Student: The target is a virion structural protein from unclassified Caudoviricetes: MSWILATIVSTGAIGELPVVKEEEVSVSSIEVCRAIIDQHSSLYTRNNWNISYHRGDNSELHVINTNRTTKIIFVCKEKK

The starting nanobody, numbered sequentially, is: QVQLAESGGGLVQPGGSLRLSCSASGGDDDMFIIGWYRQAPGKQRELVASINIDDSSFTNYADSVKGRFTISRDNVEKRVYLEMNNLKPEDTAVYYCNADLFIKQYWGQGTQVTVSS

In silico complex, binder last:
């Protein structure tokens, strides 16, 4: 069993159609994936991005910059 | 723009050791996560180890390499090392350095590690 960390980057002015890109990498377990999410949470918090865990799920991190032109979603998915 | 340079790959016997190095040039400060990923033929690229450059207490390892591989940072330069001990044939892959900066990810060209008797 393996897991995927998906990174979804959405860029564009609020109210316009965004440019969306997605990348995926394999990770060995959900615990490893969540540790990577914690690494990103620390990075973005230090750089004054607004961060939140989607519905309190520590497997899905949402970050948005202060002028709200960029949103990034980091999410752990089980690979079937 | 960040440029990544990997070095240290090669051919080694099982049980041997190698030390990979990744140097990042360009970009701003120490505000990224450096990771080592590997890809064997026919498989997806997988995380091996990663470290926050600004806080080296944040490290992460794939389950299959824990206790054998160590990621570390040079205090003076934007350089990250992957020390690989007790290498096994299953570790054979191209190893890529990755730098994750805000909304951009950068990848090196890769260095081949081959573990064969």
């Amino acid at each position: 069993m393996s897991w995927i960390l998906a990174t979804i980057v959405s860029t564009g002015a609020i109210g316009e159609l965004p440019v969306v890109k997605e990348e995926e990498v394999s990770v060995s377990s959900i615990e490893v994936c969540r540790a990577i999410i914690d690494q990103h949470s620390s990075l973005y918090t230090r750089n004054n991005w607004n961060i939140s865990y989607h519905r309190g799920d520590n497997s899905e991190l949402h970050v948005i910059n202060t002028n709200r032109t960029t949103k990034i979603i980091f999410v752990c998915k089980e690979k079937k | 723009q960040v440029q990544l340079a990997e070095s240290g790959g090669g051919l080694v016997q099982p049980g041997g050791s190698l030390r990979l190095s990744c140097s990042a040039s360009g970009g701003d400060d120490d505000m990224f996560i450096i990771g080592w990923y590997r890809q064997a033929p026919g498989k997806q690229r997988e995380l091996v180890a990663s470290i926050n450059i600004d806080d080296s207490s944040f490290t992460n390892y794939a389950d299959s390499v824990k206790g054998r591989f160590t990621i570390s940072r040079d205090n003076v330069e934007k350089r990250v090392y992957l020390e690989m001990n007790n290498l096994k044939p299953e570790d054979t892959a191209v190893y890529y350095c990755n730098a994750d900066l805000f909304i951009k990810q950068y990848w090196g060209q890769g260095t081949q590690v081959t573990v064969s008797s």

Tutor: All structures and binding changes here are computed predictions, not observations.

Student: Binder Thr59 grazes target Gln39, and Ile103 packs against target Trp49, Thr70 and Ile72. Would T59W/I103T likely compromise the binder's hold?

Tutor: Unlikely; the predicted hold stays about the same, so neither swap is kept. Trp59 still only grazes, and Thr103 retains just Thr70, suggesting that some packing here is dispensable.

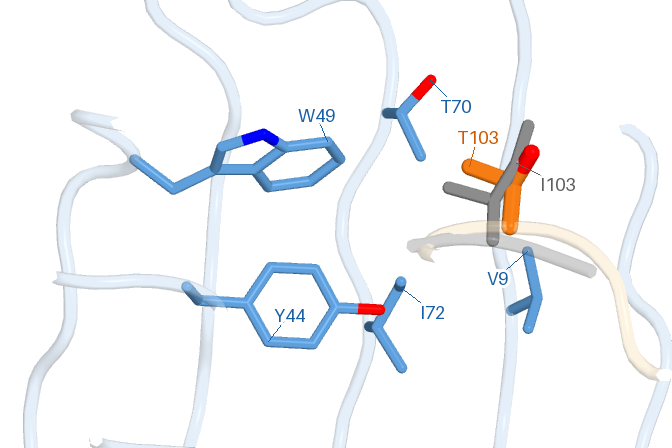
I103T is shown near target Trp49, Thr70 and Ile72, with the old side chain gray, the new orange and the target's residues blue. Each close-up shows one of several predicted models, with close polar atoms joined by dashes; the text counts only contacts that most of the models share.

Student: Binder Ser50 and the Phe58 backbone hydrogen-bond to target Gln39, and Phe58 also touches target Ser42. Should S50L/F58I go into affinity maturation?

Tutor: No; it is predicted to undermine binding. No reliable pose emerges, perhaps because leucine cannot replace serine's hydrogen bond.

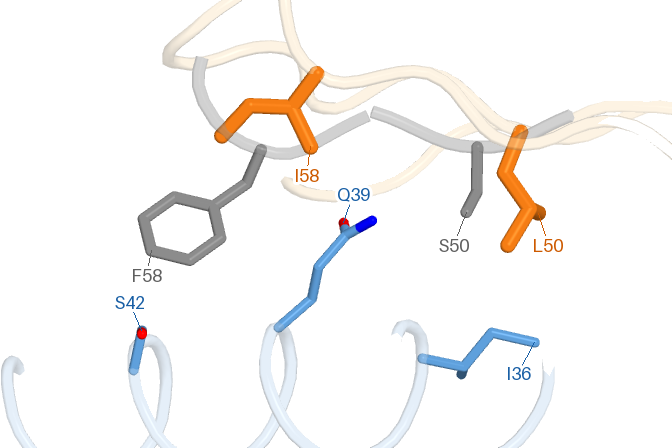
S50L/F58I is shown near target Gln39 and Ser42.

Student: Binder Asp100 hydrogen-bonds to target His40, while Phe102 contacts target Tyr44, Asn47 and Trp49. Is D100S/F102Y a poorer binder than the running best?

Tutor: No, it is modelled as equivalent and set aside. Ser100 loses the His40 bond, but Tyr102 adds one to Asn47, possibly compensating.

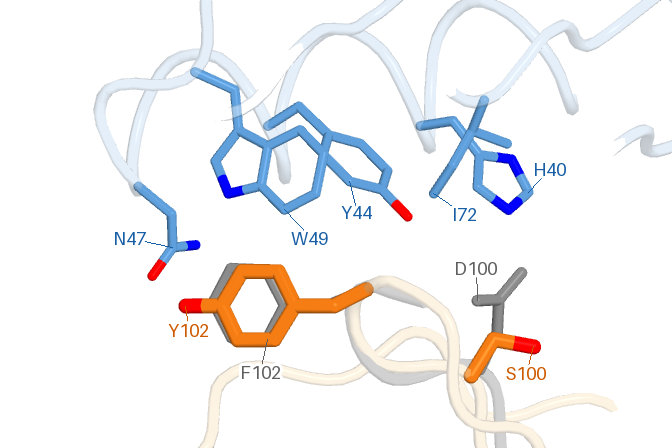
D100S/F102Y is shown near target His40, Tyr44 and Asn47.

Student: Binder Asn52 hydrogen-bonds to target Gln39, and Asp100 to target His40. Would N52T/D100E be expected to raise or lower binding?

Tutor: Neither, so the starting design stays. Glu100 preserves the His40 bond, while Thr52 packs against target Gln39 and Leu43, suggesting that packing can replace hydrogen bonding there.

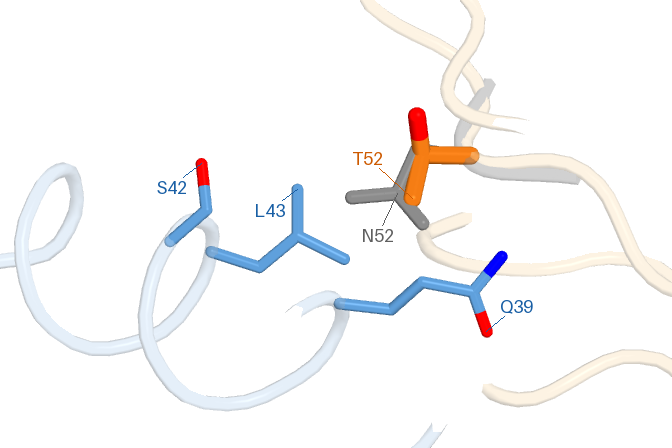
N52T is shown near target Gln39 and Leu43.

Student: Binder Asn52 bonds to target Gln39, while Phe32 and Gln105 merely brush target Leu43 and Glu23, respectively. Would F32Y/N52F/Q105F likely compromise the hold?

Tutor: Unlikely; the predicted hold tightens, making this the running best. Tyr32 still only brushes, but Phe52 lies against target Ser42, Leu43 and Arg46, and Phe105 against target strand residues Thr7, Val9 and Phe74. Burying nonpolar surface probably helps, though no swap can be credited alone.

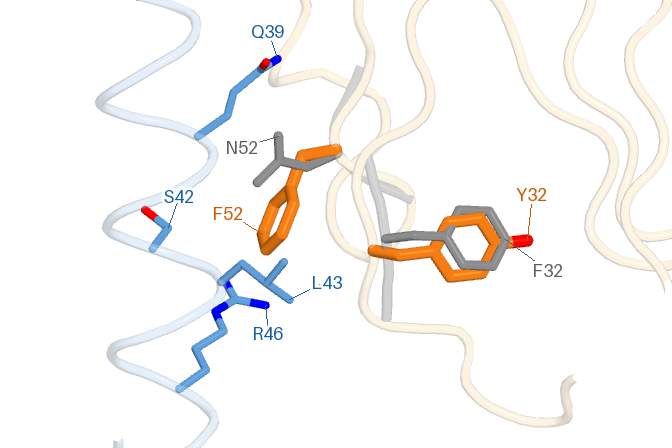
F32Y/N52F is shown near target Ser42, Leu43 and Arg46.

Student: Binder Ile51 skims target Gln39, Phe102 contacts target Leu43, Tyr44 and Asn47, and Phe105 covers that strand patch. Should I51V/F102L/F105E go into maturation?

Tutor: No; predicted binding falls sharply, with no dependable pose. Placing a charge on the largely nonpolar patch is one plausible cause.

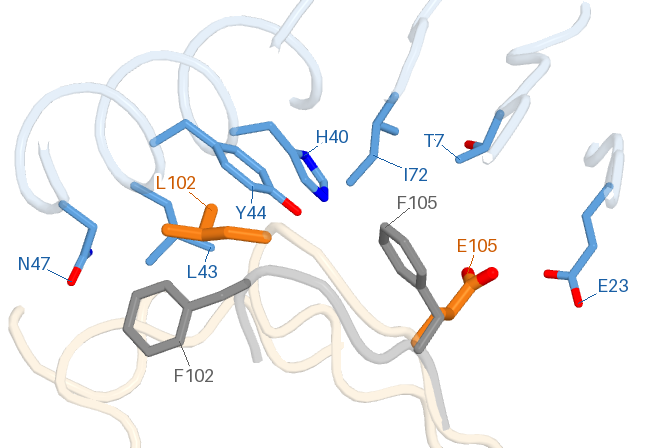
F102L/F105E is overlaid on the earlier pose near target Thr7, Leu43 and Tyr44.

Student: Binder Ser50 and Phe58 bond to target Gln39, Phe58 also touches target Asp38, and Phe102 rests on target Leu43 and Asn47. Is S50L/F58W/F102L a poorer binder?

Tutor: Yes, it is predicted to be poorer, and its placement is uncertain. S50L and F102L each recur in a losing design, so either could contribute.

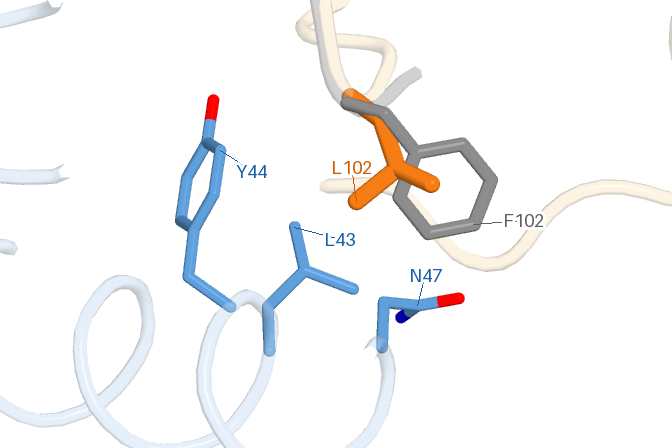
F102L is shown near target Leu43, Tyr44 and Asn47.

Student: Binder Ile33 touches target Gln39, His40 and Leu43, and Phe58 covers target Asp38 and Gln39. Would I33Y/F58D be expected to raise or lower binding?

Tutor: Neither, so it is not kept. Tyr33 trades Leu43 for target Ile36. Asp58 loses the ring's packing but keeps the backbone bond to Gln39, which may explain the tolerance.

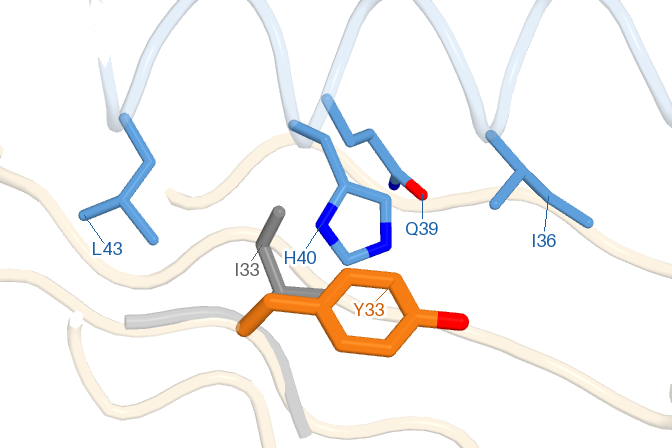
I33Y is shown near target Ile36, Gln39 and His40.

Student: Binder Asp100 hydrogen-bonds to target His40 and Tyr44, and Phe105 covers the strand patch. Would D100G/F105Q likely compromise the hold?

Tutor: Yes, severely in the prediction, leaving no trustworthy pose. Removing both the carboxylate and the ring probably strips CDR3 of its anchors.

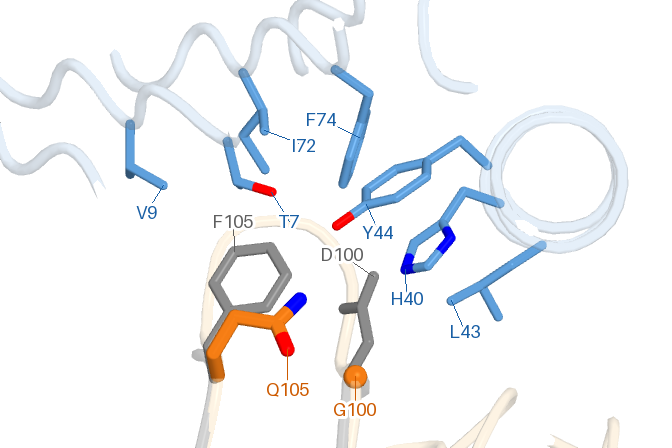
D100G/F105Q is overlaid on the earlier pose near target Val9, His40 and Phe74.

Student: Binder Ser50 bonds to target Gln39, and Phe52 lies on target Ser42, Leu43 and Arg46. Should S50H/F52G go into maturation?

Tutor: No; modelled binding weakens and the pose is unresolved. Glycine removes the ring, and histidine may crowd Gln39. Every design enlarging Ser50 so far has lost ground, though always alongside other swaps.

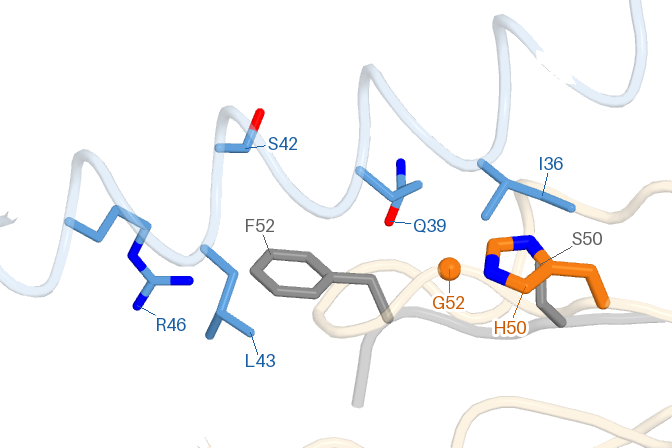
S50H/F52G is shown near target Gln39, Leu43 and Arg46.

Student: Binder Asp54 forms a salt bridge with target Arg46, and Asp100 bonds to target His40 and Tyr44. Is D54E/D100F a poorer binder?

Tutor: No, it is predicted to be better and becomes the running best. Glu54 keeps the bridge, while Phe100 nestles among target Thr7, His40, Leu43, Tyr44 and Phe74. Filling this space between helix and strands probably outweighs the lost hydrogen bonds.

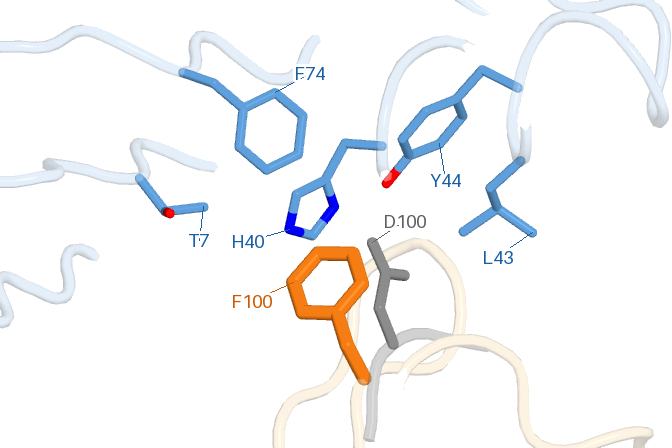
D100F is shown near target Thr7, His40 and Phe74.

Student: Binder Phe102 contacts target Leu43, Tyr44, Asn47 and Trp49, while Lys104 has no steady partner. Would F102P/K104D be expected to raise or lower binding?

Tutor: Raise it, most likely, and both swaps carry forward. Pro102 keeps those contacts, including a backbone bond to Tyr44. Asp104 forms a salt bridge with target Lys21, which also bonds to binder Phe105's backbone. The charge reversal plausibly turns repulsion into attraction.

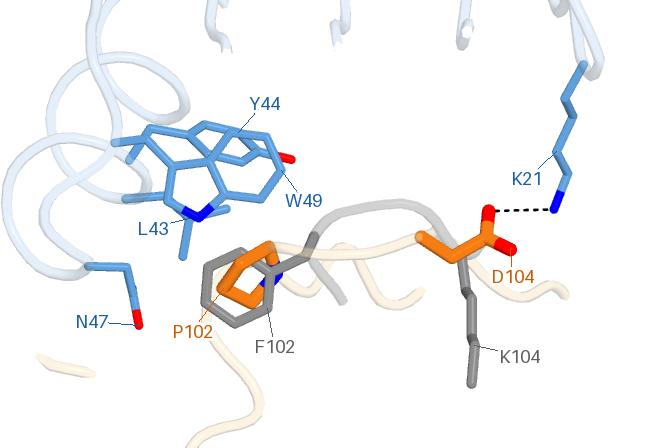
F102P/K104D is shown near target Lys21, Tyr44 and Trp49.

Student: Binder Asp55 lacks a steady contact, Leu101's backbone bonds to target Tyr44, and Ile103 touches target Trp49. Would D55G/L101D/I103V likely compromise the hold?

Tutor: Yes, the predicted loss is large. Gly55 stays unengaged and Val103 keeps Trp49, but Asp101 loses the backbone bond. Binder Asn60 and Asp63 also lose bonds to target Ala35 and Ser28, respectively, suggesting a wider shift.

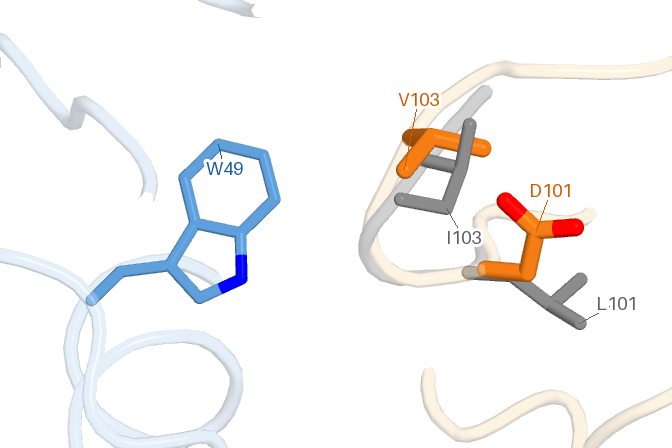
L101D/I103V is shown with target Trp49.

Student: Binder Ile53 has no lasting contact, and Leu101 bonds to target Tyr44. Should I53D/L101D go into maturation?

Tutor: No; computed binding drops steeply. Asp53 finds no partner, and Asp101 again loses the bond. Since that bond uses the backbone, aspartate may be disturbing the loop's shape.

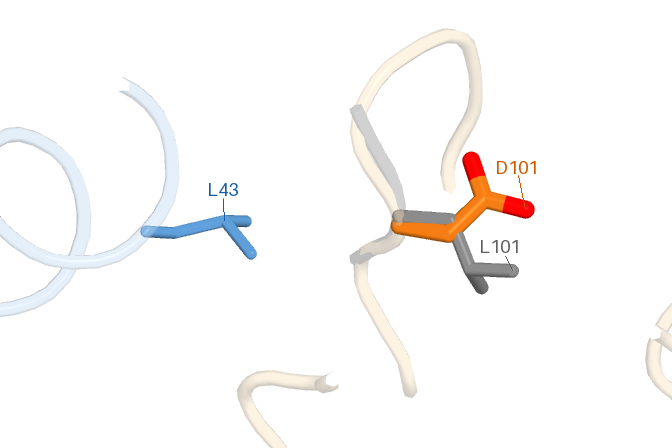
L101D is shown near target Leu43.

Student: Binder Phe58 covers target Asp38 and Gln39, and Leu101 bonds to target Tyr44. Is F58I/L101D a poorer binder?

Tutor: Yes, poorer in the prediction. Ile58 keeps its backbone bond but loses the packing, and Asp101 only skims target Leu43 and Tyr44. L101D is the shared suspect, though it never appears alone.

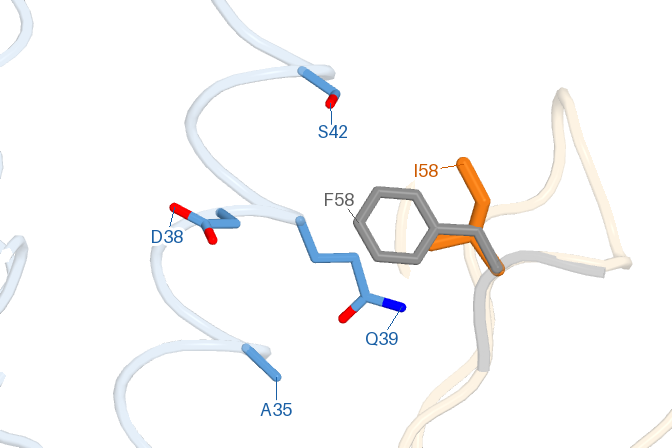
F58I is shown near target Asp38 and Gln39.

Student: Binder Thr59 grazes target Gln39, and Phe100 sits against target Thr7, His40 and Phe74. Would T59E/F100E be expected to raise or lower binding?

Tutor: Lower it greatly. Glu59 still only grazes. Glu100 bonds to His40 but abandons the strands, and the binder's contacts with target Lys21 vanish. Glutamate roughly matches aspartate here in an earlier design, so losing the ring probably matters most.

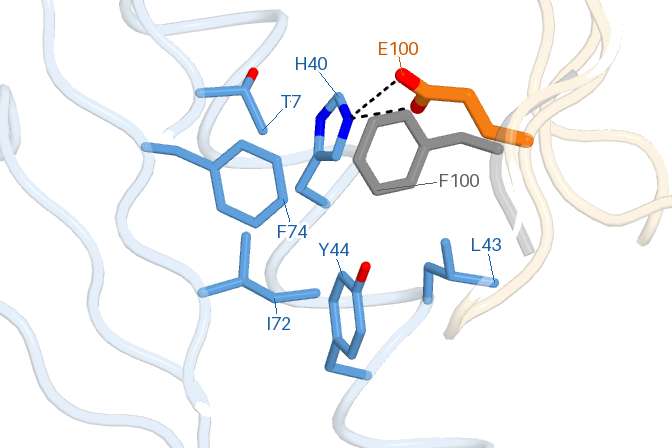
F100E is shown near target Thr7, His40 and Phe74.

Student: Binder Phe58 covers target Asp38 and Gln39, while Phe105 spans target Thr7, Val9, Lys21 and Glu23. Would F58L/F105M likely compromise the hold?

Tutor: Yes, the modelled hold loosens. Leu58 keeps only its backbone bond, Met105 just brushes Glu23, and binder Asp104 loses its salt bridge. A flexible chain may cover the strands less well than a flat ring.

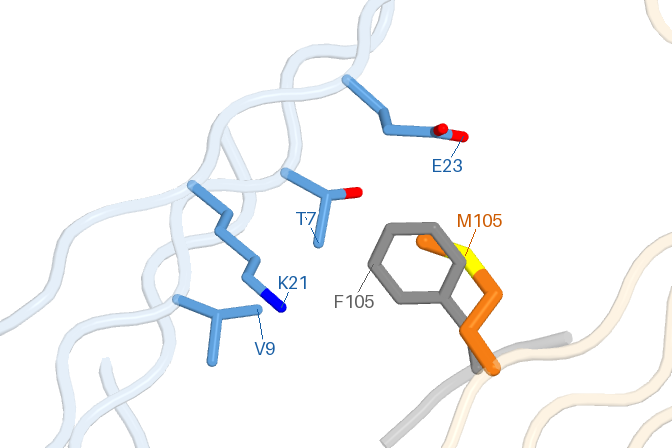
F105M is shown near target Thr7, Val9, Lys21 and Glu23.

Student: Binder Met31 has no steady partner, and Ile33 touches target Gln39, His40 and Leu43. Should M31I/I33L go into maturation?

Tutor: Yes; it is predicted to boost binding and becomes the running best. Ile31 stays unengaged and Leu33 gives up Leu43, so their own contacts don't explain it. The gain may be indirect, as binder Tyr32 now hydrogen-bonds to target His40 and Tyr44.

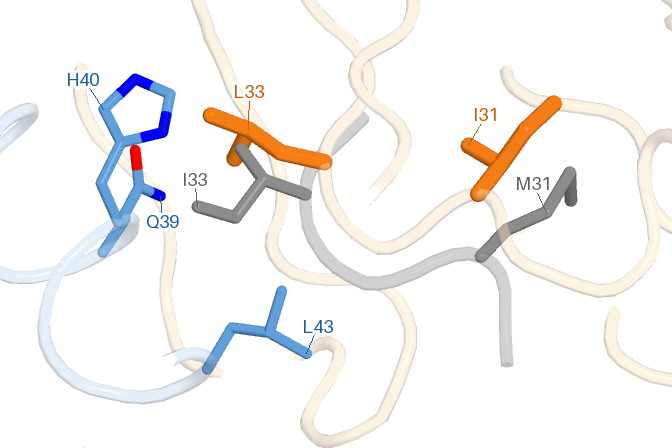
M31I/I33L is shown with target Gln39, His40 and Leu43.

Student: Binder Tyr32 makes those bonds, while Leu101 now only grazes target Tyr44. Is Y32R/L101V a poorer binder?

Tutor: Yes, it is predicted to be far poorer, with no credible pose. Arginine probably cannot mimic tyrosine's ring and hydroxyl, and valine may also distort CDR3.

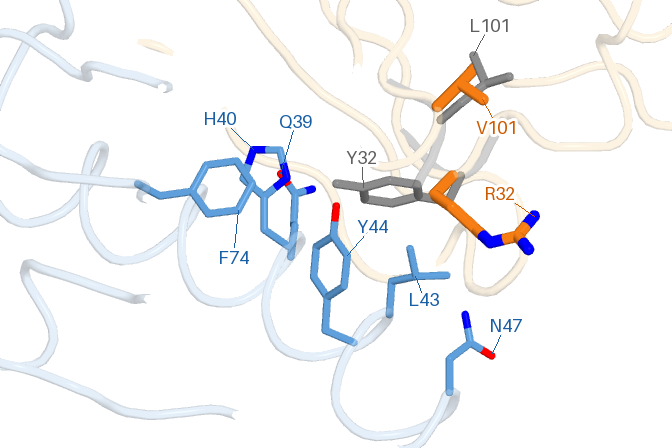
Y32R/L101V is overlaid on the earlier pose near target His40, Leu43 and Tyr44.

Student: Which design is best overall?

Tutor: The one carrying M31I/F32Y/I33L/N52F/D54E/D100F/F102P/K104D/Q105F, predicted to bind far better than the start: QVQLAESGGGLVQPGGSLRLSCSASGGDDDIYLIGWYRQAPGKQRELVASIFIEDSSFTNYADSVKGRFTISRDNVEKRVYLEMNNLKPEDTAVYYCNAFLPIDFYWGQGTQVTVSS

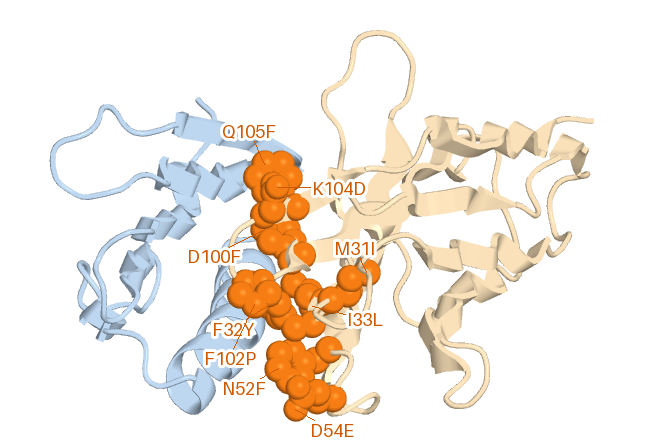
The final complex shows the target in pale blue and the binder in pale orange, with changed side chains as orange spheres.

Student: What does this target want from a binder?

Tutor: The predictions favor aromatic binder residues: Tyr32 at target His40 and Tyr44, Phe52 along the helix, Phe100 between helix and strands, and Phe105 over target Thr7 and Val9. They also favor acids at binder positions 54 and 104, facing target Arg46 and Lys21, and nonpolar Leu33 and Pro102 against the helix.

The favored designs retain the binder's small, polar Ser50 and its Phe58 at target Gln39, along with framework hydrogen bonds from Arg45 and Leu47 to target Ser26 and from Asp63 to target Ser28. They avoid bulk at binder position 50, aspartate at 101, and ring loss at 32, 100 or 105. Because the swaps come in groups, each preference remains an inference.